# Mutating a nanobody against a Niabella rhodanese-like protein

An aspartate in a loop between short helices lends its negative charge to an otherwise largely uncharged patch of the target, a rhodanese-like domain-containing protein from Niabella. The binder is a nanobody. Every structure and binding outcome here comes from computation, and none is measured.

Target: MTALGIEAFSQFAEQGLTIIDIRSTELLKQGFIKGSISLGSPAIFGAQIGTLSGFSLSSGFSPVLLVGDAVQDFEPFLQQLPNGSNNWVKGYLEGGFNAWEKAGGAVDLIIDVEVDELIMDIPFDENLVIMDIRPAVNFGNGHLKDAVSLPLAQINDPLRISAIEENDNLYIVGENDDAAFLAATILKKQDIHNLRVVLGGWEVIQSEKKAQIVKEPGMLN

Starting nanobody: QVQLQESGGGLVQAGGSLRLSCAASGITLSDYNAAWYRQTPGKQRERIAIIYVDGDIDYVDSVKGRFTISRDDAKNTMYLQMNSLIPEDTAVYYCNLAAPILLPGTEFWGRGTQVTVSS

Here is the predicted structure of the unmutated complex.
């Protein structure tokens, strides 16, 4: 896998290659390359990279760029790739995210909140929108009262994105943090910036005593 | 090479039915959000049905209950069953595949098939 200096990395990004940030969500929270997409664990990388690289290969679309930390171990991520897919990755940024920062590259941030902060804000924020990015089946089996379903598989749909209002204060609820930060980086790349990730996701929400959880009408028990 | 081919269009009497097909080659249809659009002369192309990569389905209000989108993964083909057709359904119908996660530029269109509904 090719190490790219900052100039070559930046040139490929300007040509339209997607930057995939494989750092943990804990590091991503401290800043990430503007426009990059979070795949912050081997599990979510394996689940999502095939779609990205498969589209690139099938359509003639270019492979992806990776960014890690300065001493990134890439092996757990590369093990998620199928046989014969070694051309899905163009290369990685030498020196990782630190090299980007030292070069003065554009950095973005995602605000996160705890579940109890979300619950406390609900009655006092008229523009609060709970956006649940879990699969529609999981949403139907239980979700926070008044939450809006926007599954991760639908999050890049322009018609769904156009329904997000300028005043909406979005709170992203995923199955876990990896999924929520992936969704959040996709939204930010589409210029949706007024959003927060709810840490701990659905599992933590289920155990929160003050959470109002409902089922869709007509769902079987 | 990626190619999308629509078929099944034609002339039909009001109240009748048609089944459109979109066969995909050079690409695995089930990896994409798959949609039907239609366009009447002088109007912008409108999306009327979509099946997302997760299997969820949505329709525009004007076709709900009359049209059904479906997919056959073994044949790499998407369908649009159109029932209770009205003259207002007269249009060129296009199939579309769009990447579920990636940005614009990873989108494919068919050439279109004419549907004409006579009164």
């Amino acid at each position: 896998m090719t190490a790219l200096g900052i100039e070559a990395f930046s040139q490929f990004a300007e040509q339209g290659l997607t930057i995939i940030d494989i750092r943990s969500t804990e590091l991503l929270k401290q800043g990430f390359i503007k426009g990059s997409i979070s795949l912050g664990s081997p599990a979510i990388f394996g689940a999502q990279i095939g779609t990205l690289s498969g589209f690139s290969l099938s359509s003639g679309f270019s492979p992806v760029l990776l960014v890690g930390d300065a001493v990134q171990d890439f092996e757990p991520f590369l093990q998620q790739l199928p046989n014969g897919s070694n051309n899905w990755v163009k290369g990685y940024l030498e020196g990782g995210f630190n090299a980007w920062e030292k070069a003065g590259g554009a950095v973005d941030l995602i605000i996160d909140v705890e579940v109890d902060e979300l619950i406390m804000d609900i009655p006092f924020d008229e523009n609060l929108v709970i956006m649940d990015i879990r699969p529609a089946v999981n949403f139907g089996n239980g979700h926070l009262k008044d939450a809006v379903s926007l599954p991760l598989a639908q999050i890049n749909d322009p018609l769904r994105i156009s329904a997000i209002e300028e005043n909406d204060n979005l709170y992203i609820v995923g199955e876990n943090d990896d999924a929520a930060f992936l969704a959040a980086t996709i939204l930010k790349k589409q210029d949706i910036h007024n959003l927060r990730v709810v840490l701990g996701g659905w599992e933590v929400i289920q155990s929160e005593k003050k959470a109002q959880i409902v089922k869709e009408p007509g769902m079987l028990n | 090479q990626v190619q999308l081919q629509e078929s099944g269009g034609g002339l039909v009497q009001a109240g009748g039915s048609l089944r459109l097909s979109c066969a995909a080659s050079g690409i695995t249809l089930s990896d994409y959000n798959a949609a039907w659009y239609r366009q009447t002369p002088g109007k912008q192309r409108e999306r009327i049905a979509i099946i997302y990569v997760d299997g969820d389905i949505d329709y525009v209000d004007s076709v709900k209950g009359r049209f059904t989108i479906s997919r056959d993964d073994a044949k790499n083909t998407m369908y649009l069953q159109m029932n209770s057709l009205i003259p207002e359904d007269t249009a060129v119908y296009y199939c579309n595949l769009a990447a579920p996660i990636l940005l614009p530029g990873t989108e494919f269109w068919g050439r279109g098939t004419q549907v004409t509904v006579s009164s």

Numbering runs sequentially along each chain, without an antibody scheme. The aspartate is target Asp157, initially held by a salt bridge from binder framework Arg47 and a hydrogen bond from Tyr52 in CDR2. Binder Asp54 and Asp56 hydrogen-bond to target Gln154, while CDR3 rests on target Thr51, Leu52 and Ile186.

All mutations are in the binder. Each variant is made from, and compared with, the incumbent, the best design so far.

## Variant 1

Does D31E+D54N help or hurt?

Prediction: It hurts. In CDR1, Glu31 reaches target Ser56 and Leu57, which Asp31 does not. In CDR2, Asn54 still touches target Ala153 but lacks the aspartate's hydrogen bond to Gln154. That loss may outweigh the gain, though neither mutation is tested alone.

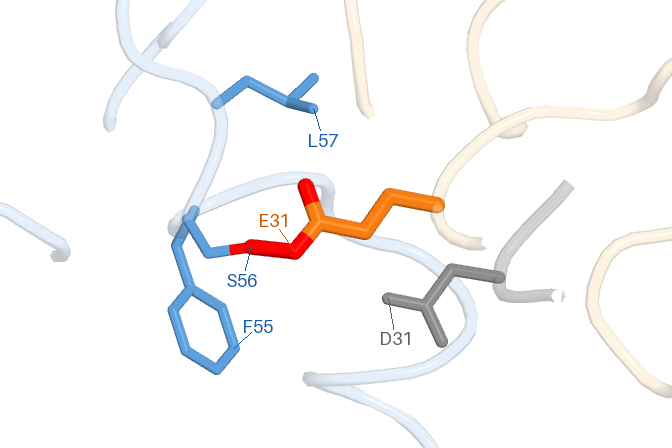
D31E near target Phe55, Ser56 and Leu57, with the old side chain gray, the new one orange and target residues blue. Here and below, any dashes link polar atoms that lie close in one sampled model; the text counts only contacts that most of the models share.

## Variant 2

Does G26T+Y52I+D54Y+I101M leave predicted affinity intact?

Prediction: No, it drops sharply. No reliable complex emerges, so only the old contacts offer clues. The variant removes the CDR2 side chains that hydrogen-bond to target Asp157 and Gln154, and replaces the CDR3 isoleucine lying against target Leu52 and Ile186. Any of these could contribute.

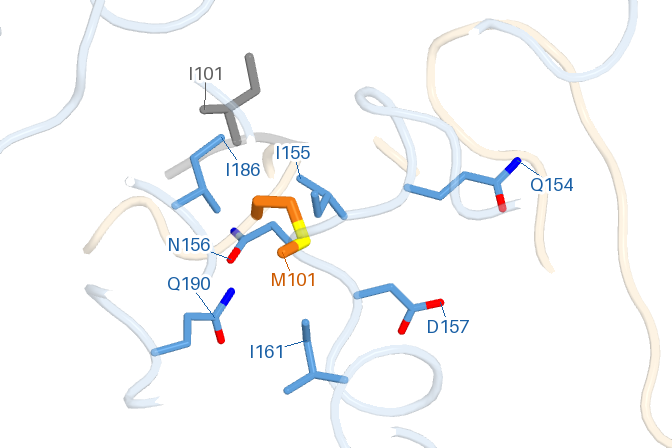
I101M laid onto the incumbent's pose, near target Asn156, Asp157 and Ile186.

## Variant 3

Is I50S+D54Y+P100L predicted to strengthen or weaken binding?

Prediction: It weakens binding greatly, and the binder's placement becomes uncertain. Binder Ile50 only grazes the target, but Asp54 is lost again, along with Pro100, which sits on target Thr51. Proline restricts the backbone, so leucine might also loosen CDR3.

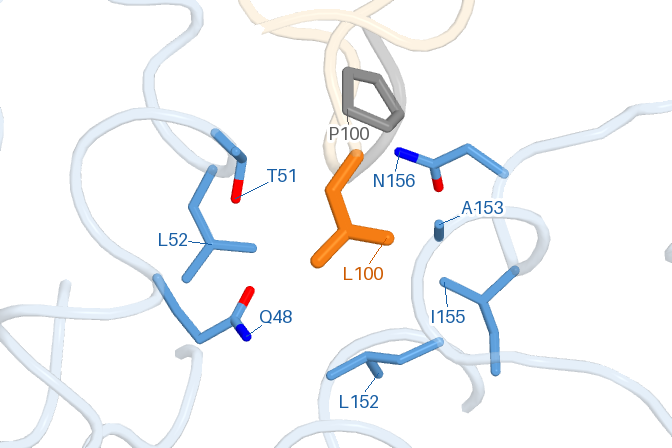
P100L near target Thr51, Leu52 and Asn156.

## Variant 4

Would swapping the incumbent for A99N improve predicted binding?

Prediction: No, it is a lateral change. In CDR3, Ala99 brushes target Asn156, whereas Asn99 lies against target Phe55. The binder shifts, bringing its Leu103 onto Phe55 and letting its Tyr32 hydrogen-bond to the backbone of target Gly54. Why these additions yield no benefit is unclear, and the starting design stays.

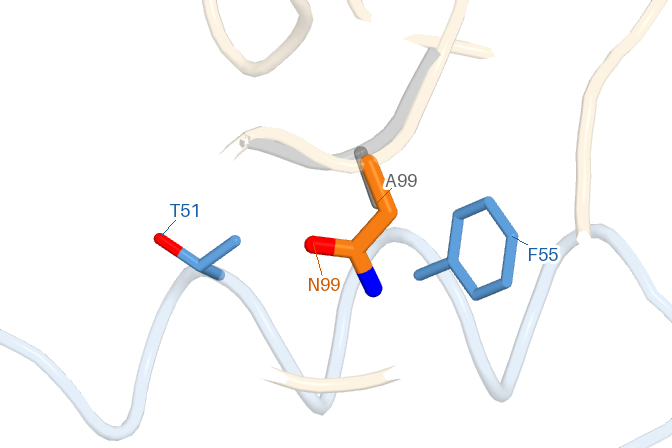
A99N beside target Thr51 and Phe55.

## Variant 5

True or false: I27N+Y52T+T106Y would boost predicted affinity.

Prediction: False; it falls steeply, with no trustworthy pose. Binder Ile27 and Thr106 have little or no target contact in the incumbent. Suspicion therefore falls on position 52, where threonine is probably too short to replace tyrosine against target Gln154 and Asp157.

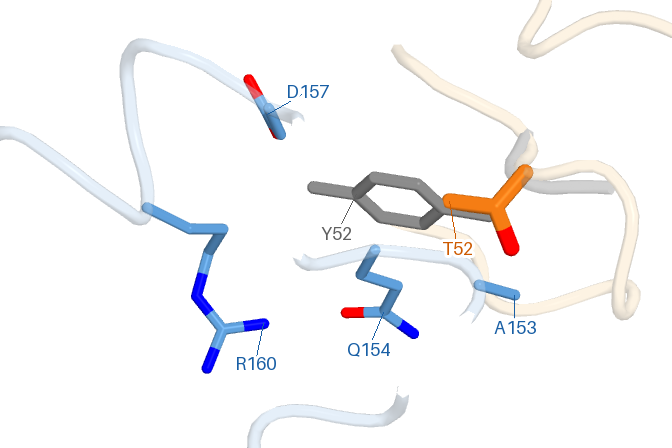
Y52T laid onto the incumbent's pose, near target Gln154, Asp157 and Arg160.

## Variant 6

Does L102D help or hurt?

Prediction: It hurts. This CDR3 residue stays against target Leu52 and even gains a backbone hydrogen bond to target Asn156. However, a carboxylate now occupies a leucine's place on a hydrophobic surface, and the likely cost is shedding water without a compensating charge partner.

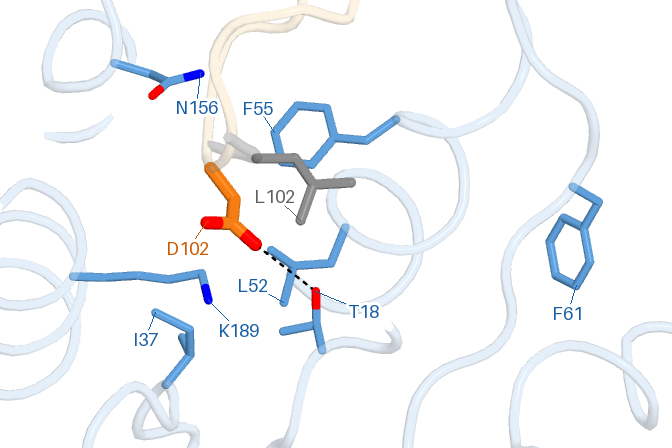
L102D among target Leu52, Phe55 and Asn156.

## Variant 7

Does A98F leave predicted affinity intact?

Prediction: It actually increases. Ala98 in CDR3 makes no lasting contact, while Phe98 reaches target Asp157 and Pro158. The ring seems to cover unused surface, and proline is a good partner for an aromatic face. This variant becomes the incumbent.

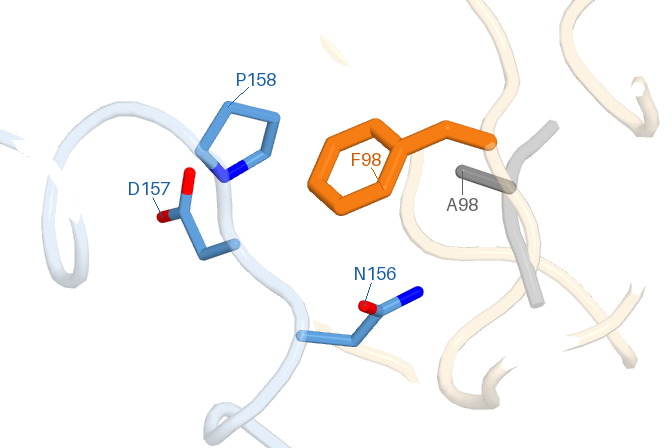
A98F beside target Asn156, Asp157 and Pro158.

## Variant 8

Is P100T+I101V+L102R predicted to strengthen or weaken binding?

Prediction: It weakens binding severely, leaving no dependable pose. In the incumbent, binder Ile101 now covers target Thr51 and Leu52, and binder Leu102 meets Ile37, Ile186, Lys189 and Gln190. Removing a proline, shortening one hydrophobic side chain and charging the next plausibly disrupts this stretch of CDR3.

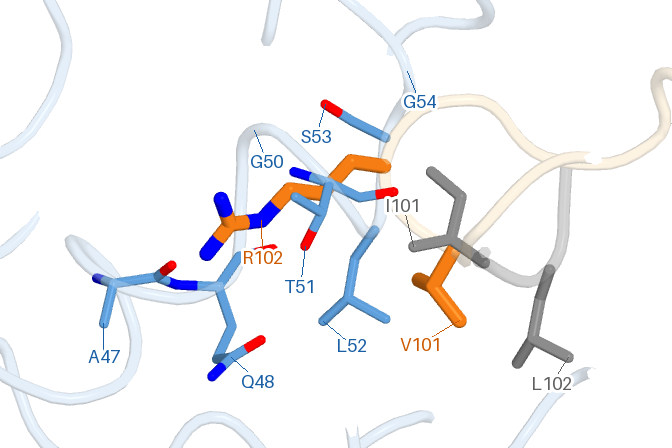
L102R and I101V laid onto the incumbent's pose, near target Gln48, Thr51 and Leu52.

## Variant 9

Would swapping the incumbent for G26L+D31Y+Y52M improve predicted binding?

Prediction: No, it is a major setback, and the complex cannot be placed with confidence. Methionine cannot reproduce the hydrogen bond from binder Tyr52 to target Asp157. CDR1 changes too, at Gly26, whose backbone bonds to target Ser58, and at the peripheral Asp31, so the cause remains unresolved.

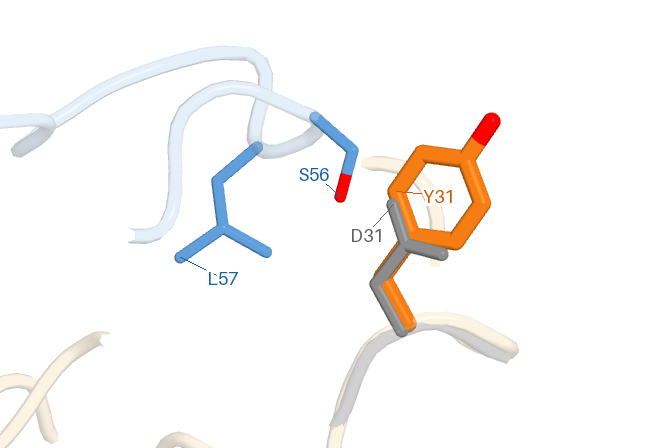
D31Y laid onto the incumbent's pose, near target Ser56 and Leu57.

## Variant 10

True or false: D56W would boost predicted affinity.

Prediction: False; it goes down. The CDR2 tryptophan reaches target Ala136 and Met219 but gives up the aspartate's hydrogen bond to target Gln154. The polar contact appears to be worth more than the added packing.

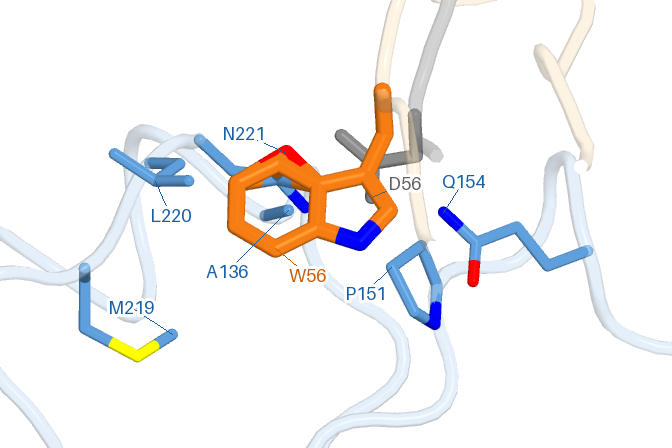
D56W near target Ala136, Gln154 and Met219.

## Variant 11

Does D31F+A99G help or hurt?

Prediction: It helps. Binder Asp31 only skims target Ser56, whereas Phe31 settles on target Ser53 and Gly54, where the absence of a glycine side chain leaves room for a ring. Gly99 keeps the backbone hydrogen bond to target Asn156, and binder Pro100 gains one as the pose shifts. The credit cannot be divided, and both mutations carry forward.

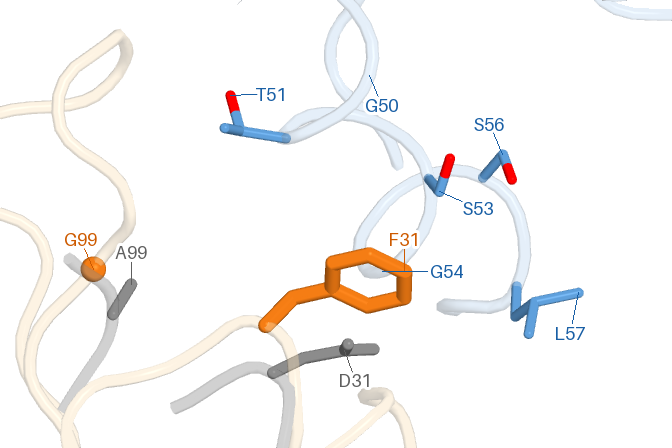
D31F and A99G, with target Thr51, Ser53 and Gly54.

## Variant 12

Does I27S+D54G+D56L+L103Y leave predicted affinity intact?

Prediction: No, it drops heavily. Binder Tyr103 lies on target Phe55 and Phe61 and bonds to the Ser62 backbone, but Gly54 and Leu56 in CDR2 both abandon hydrogen bonds to target Gln154. Binder Ser27 adds little, and the pose moves, pulling binder Phe31 and Tyr32 off their partners. These losses probably swamp any gain.

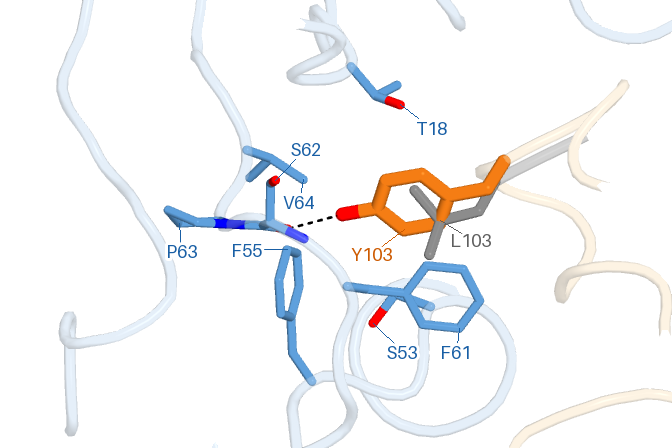
L103Y near target Phe55, Phe61 and Ser62.

## Variant 13

Is G26N+F31T+Y32F+L103F predicted to strengthen or weaken binding?

Prediction: It strengthens binding. Binder Phe32 touches target Gly54 as well as Phe55, and binder Phe103 keeps the leucine's contacts with target Leu52 and Phe55. Binder Thr31 retains only target Gly54, and Asn26 stays marginal. Better nonpolar packing around Phe55 is a possible explanation. All four mutations enter the incumbent.

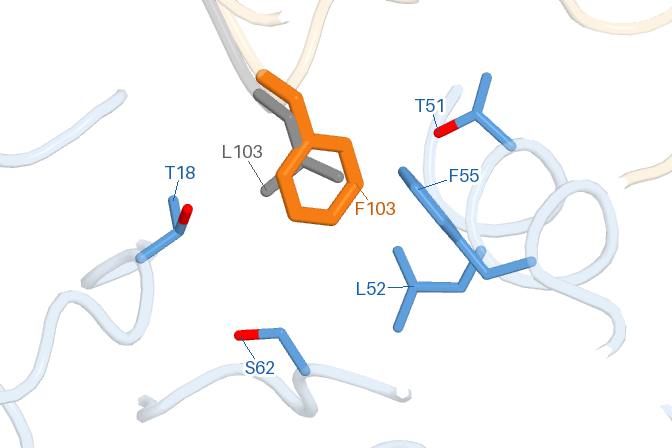
L103F beside target Leu52 and Phe55.

## Variant 14

Would swapping the incumbent for I27W+D54V+F108D improve predicted binding?

Prediction: No, it is a large setback. Binder Ile27 and Phe108 both press on target Phe55 in the incumbent; Trp27 scarcely reaches it and Asp108 loses contact. Val54 lets go of target Ala153 and Gln154, and the shifted pose breaks the backbone bond between binder Thr28 and target Gly54. Both sides of the interface seem to suffer.

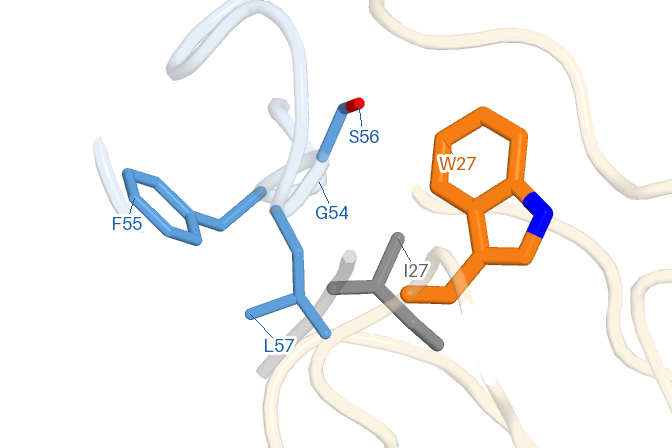
I27W near target Gly54, Phe55 and Leu57.

## Variant 15

True or false: T31F+F103L+T106M would boost predicted affinity.

Prediction: True, it goes up. The restored binder Phe31 spreads over target Thr51, Ser53 and Gly54, and the restored Leu103 adds target Pro63 to Leu52 and Phe55. In CDR3, Met106 reaches Phe55, where threonine has no stable contact. Together they apparently outweigh lost backbone hydrogen bonds to target Asn156, and this variant takes over.

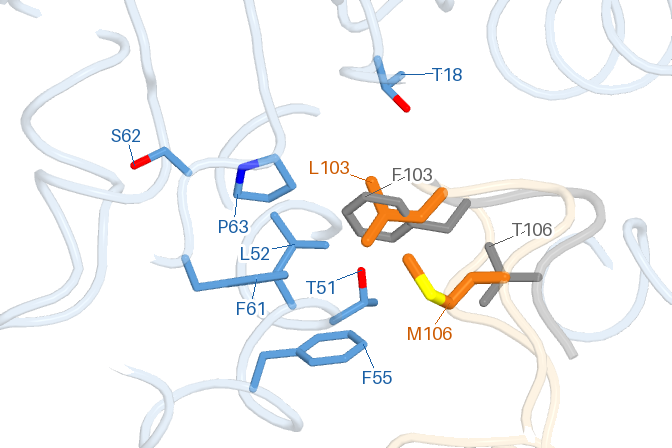
F103L and T106M, with target Leu52, Phe55 and Pro63.

## Variant 16

Does N33E+F98Y help or hurt?

Prediction: It hurts. In CDR1, the neutral, lightly engaged Asn33 becomes a glutamate close to the negative target Asp157. Binder Tyr98 keeps target Asn156 and Pro158 but loses its packing on Asp157. Charge repulsion is the likelier cause, although the added hydroxyl may contribute.

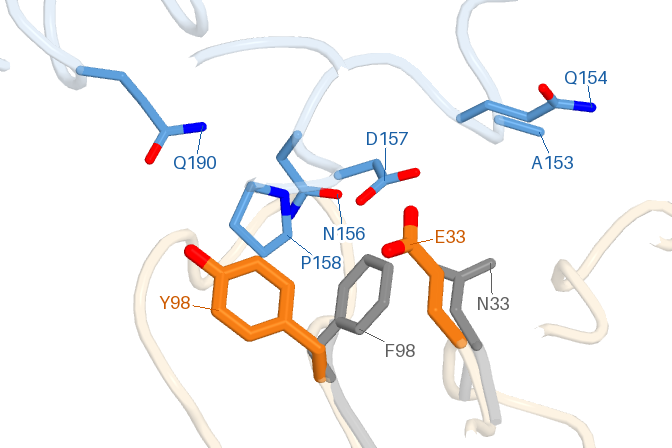
F98Y and N33E near target Asn156, Asp157 and Pro158.

## Variant 17

Does I27S leave predicted affinity intact?

Prediction: No, it drops. The small, polar serine loses the isoleucine's contact with target Phe55. Binder Thr28 also loses its backbone bond to target Gly54, and binder Phe31 slides from target Thr51 and Ser53 onto Phe55. This suggests that Ile27 helps seat CDR1 in the current pose.

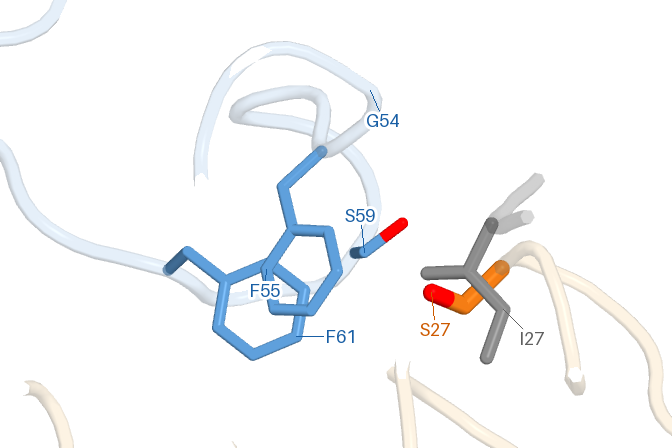
I27S near target Gly54, Phe55 and Phe61.

## What this target wants

Variant 15 is the overall best, with a confidently modelled interface and far better predicted binding than the start. Its net mutations are G26N+D31F+Y32F+A98F+A99G+T106M.

Final nanobody: QVQLQESGGGLVQAGGSLRLSCAASNITLSFFNAAWYRQTPGKQRERIAIIYVDGDIDYVDSVKGRFTISRDDAKNTMYLQMNSLIPEDTAVYYCNLFGPILLPGMEFWGRGTQVTVSS

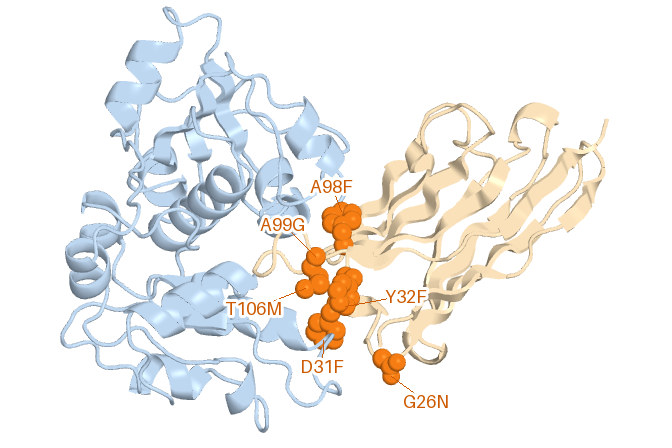
The whole final complex, with the target pale blue, the binder pale orange and side chains that differ from the start as orange spheres.

The predictions favor surrounding target Phe55 with nonpolar side chains, here binder Ile27, Phe32, Pro100, Leu103, Met106 and Phe108. Binder Phe31 covers the adjacent Ser53 and Gly54, though threonine also appears in an improved variant. Hydrophobic Ile101 and Leu102 suit the neighboring target helices, and Phe98 on target Pro158 is the only gain isolated to a single mutation.

On the polar side, the predictions favor keeping binder Arg47 and Tyr52 on target Asp157, and binder Asp54 and Asp56 on target Gln154. Every variant replacing Tyr52 or Asp54 fares worse, always alongside other mutations, while Arg47 is never varied.

They argue against charge at binder position 102, serine at 27 once CDR1 rests on Phe55, trading the hydrogen bond at 56 for bulk, and probably any acidic side chain next to target Asp157.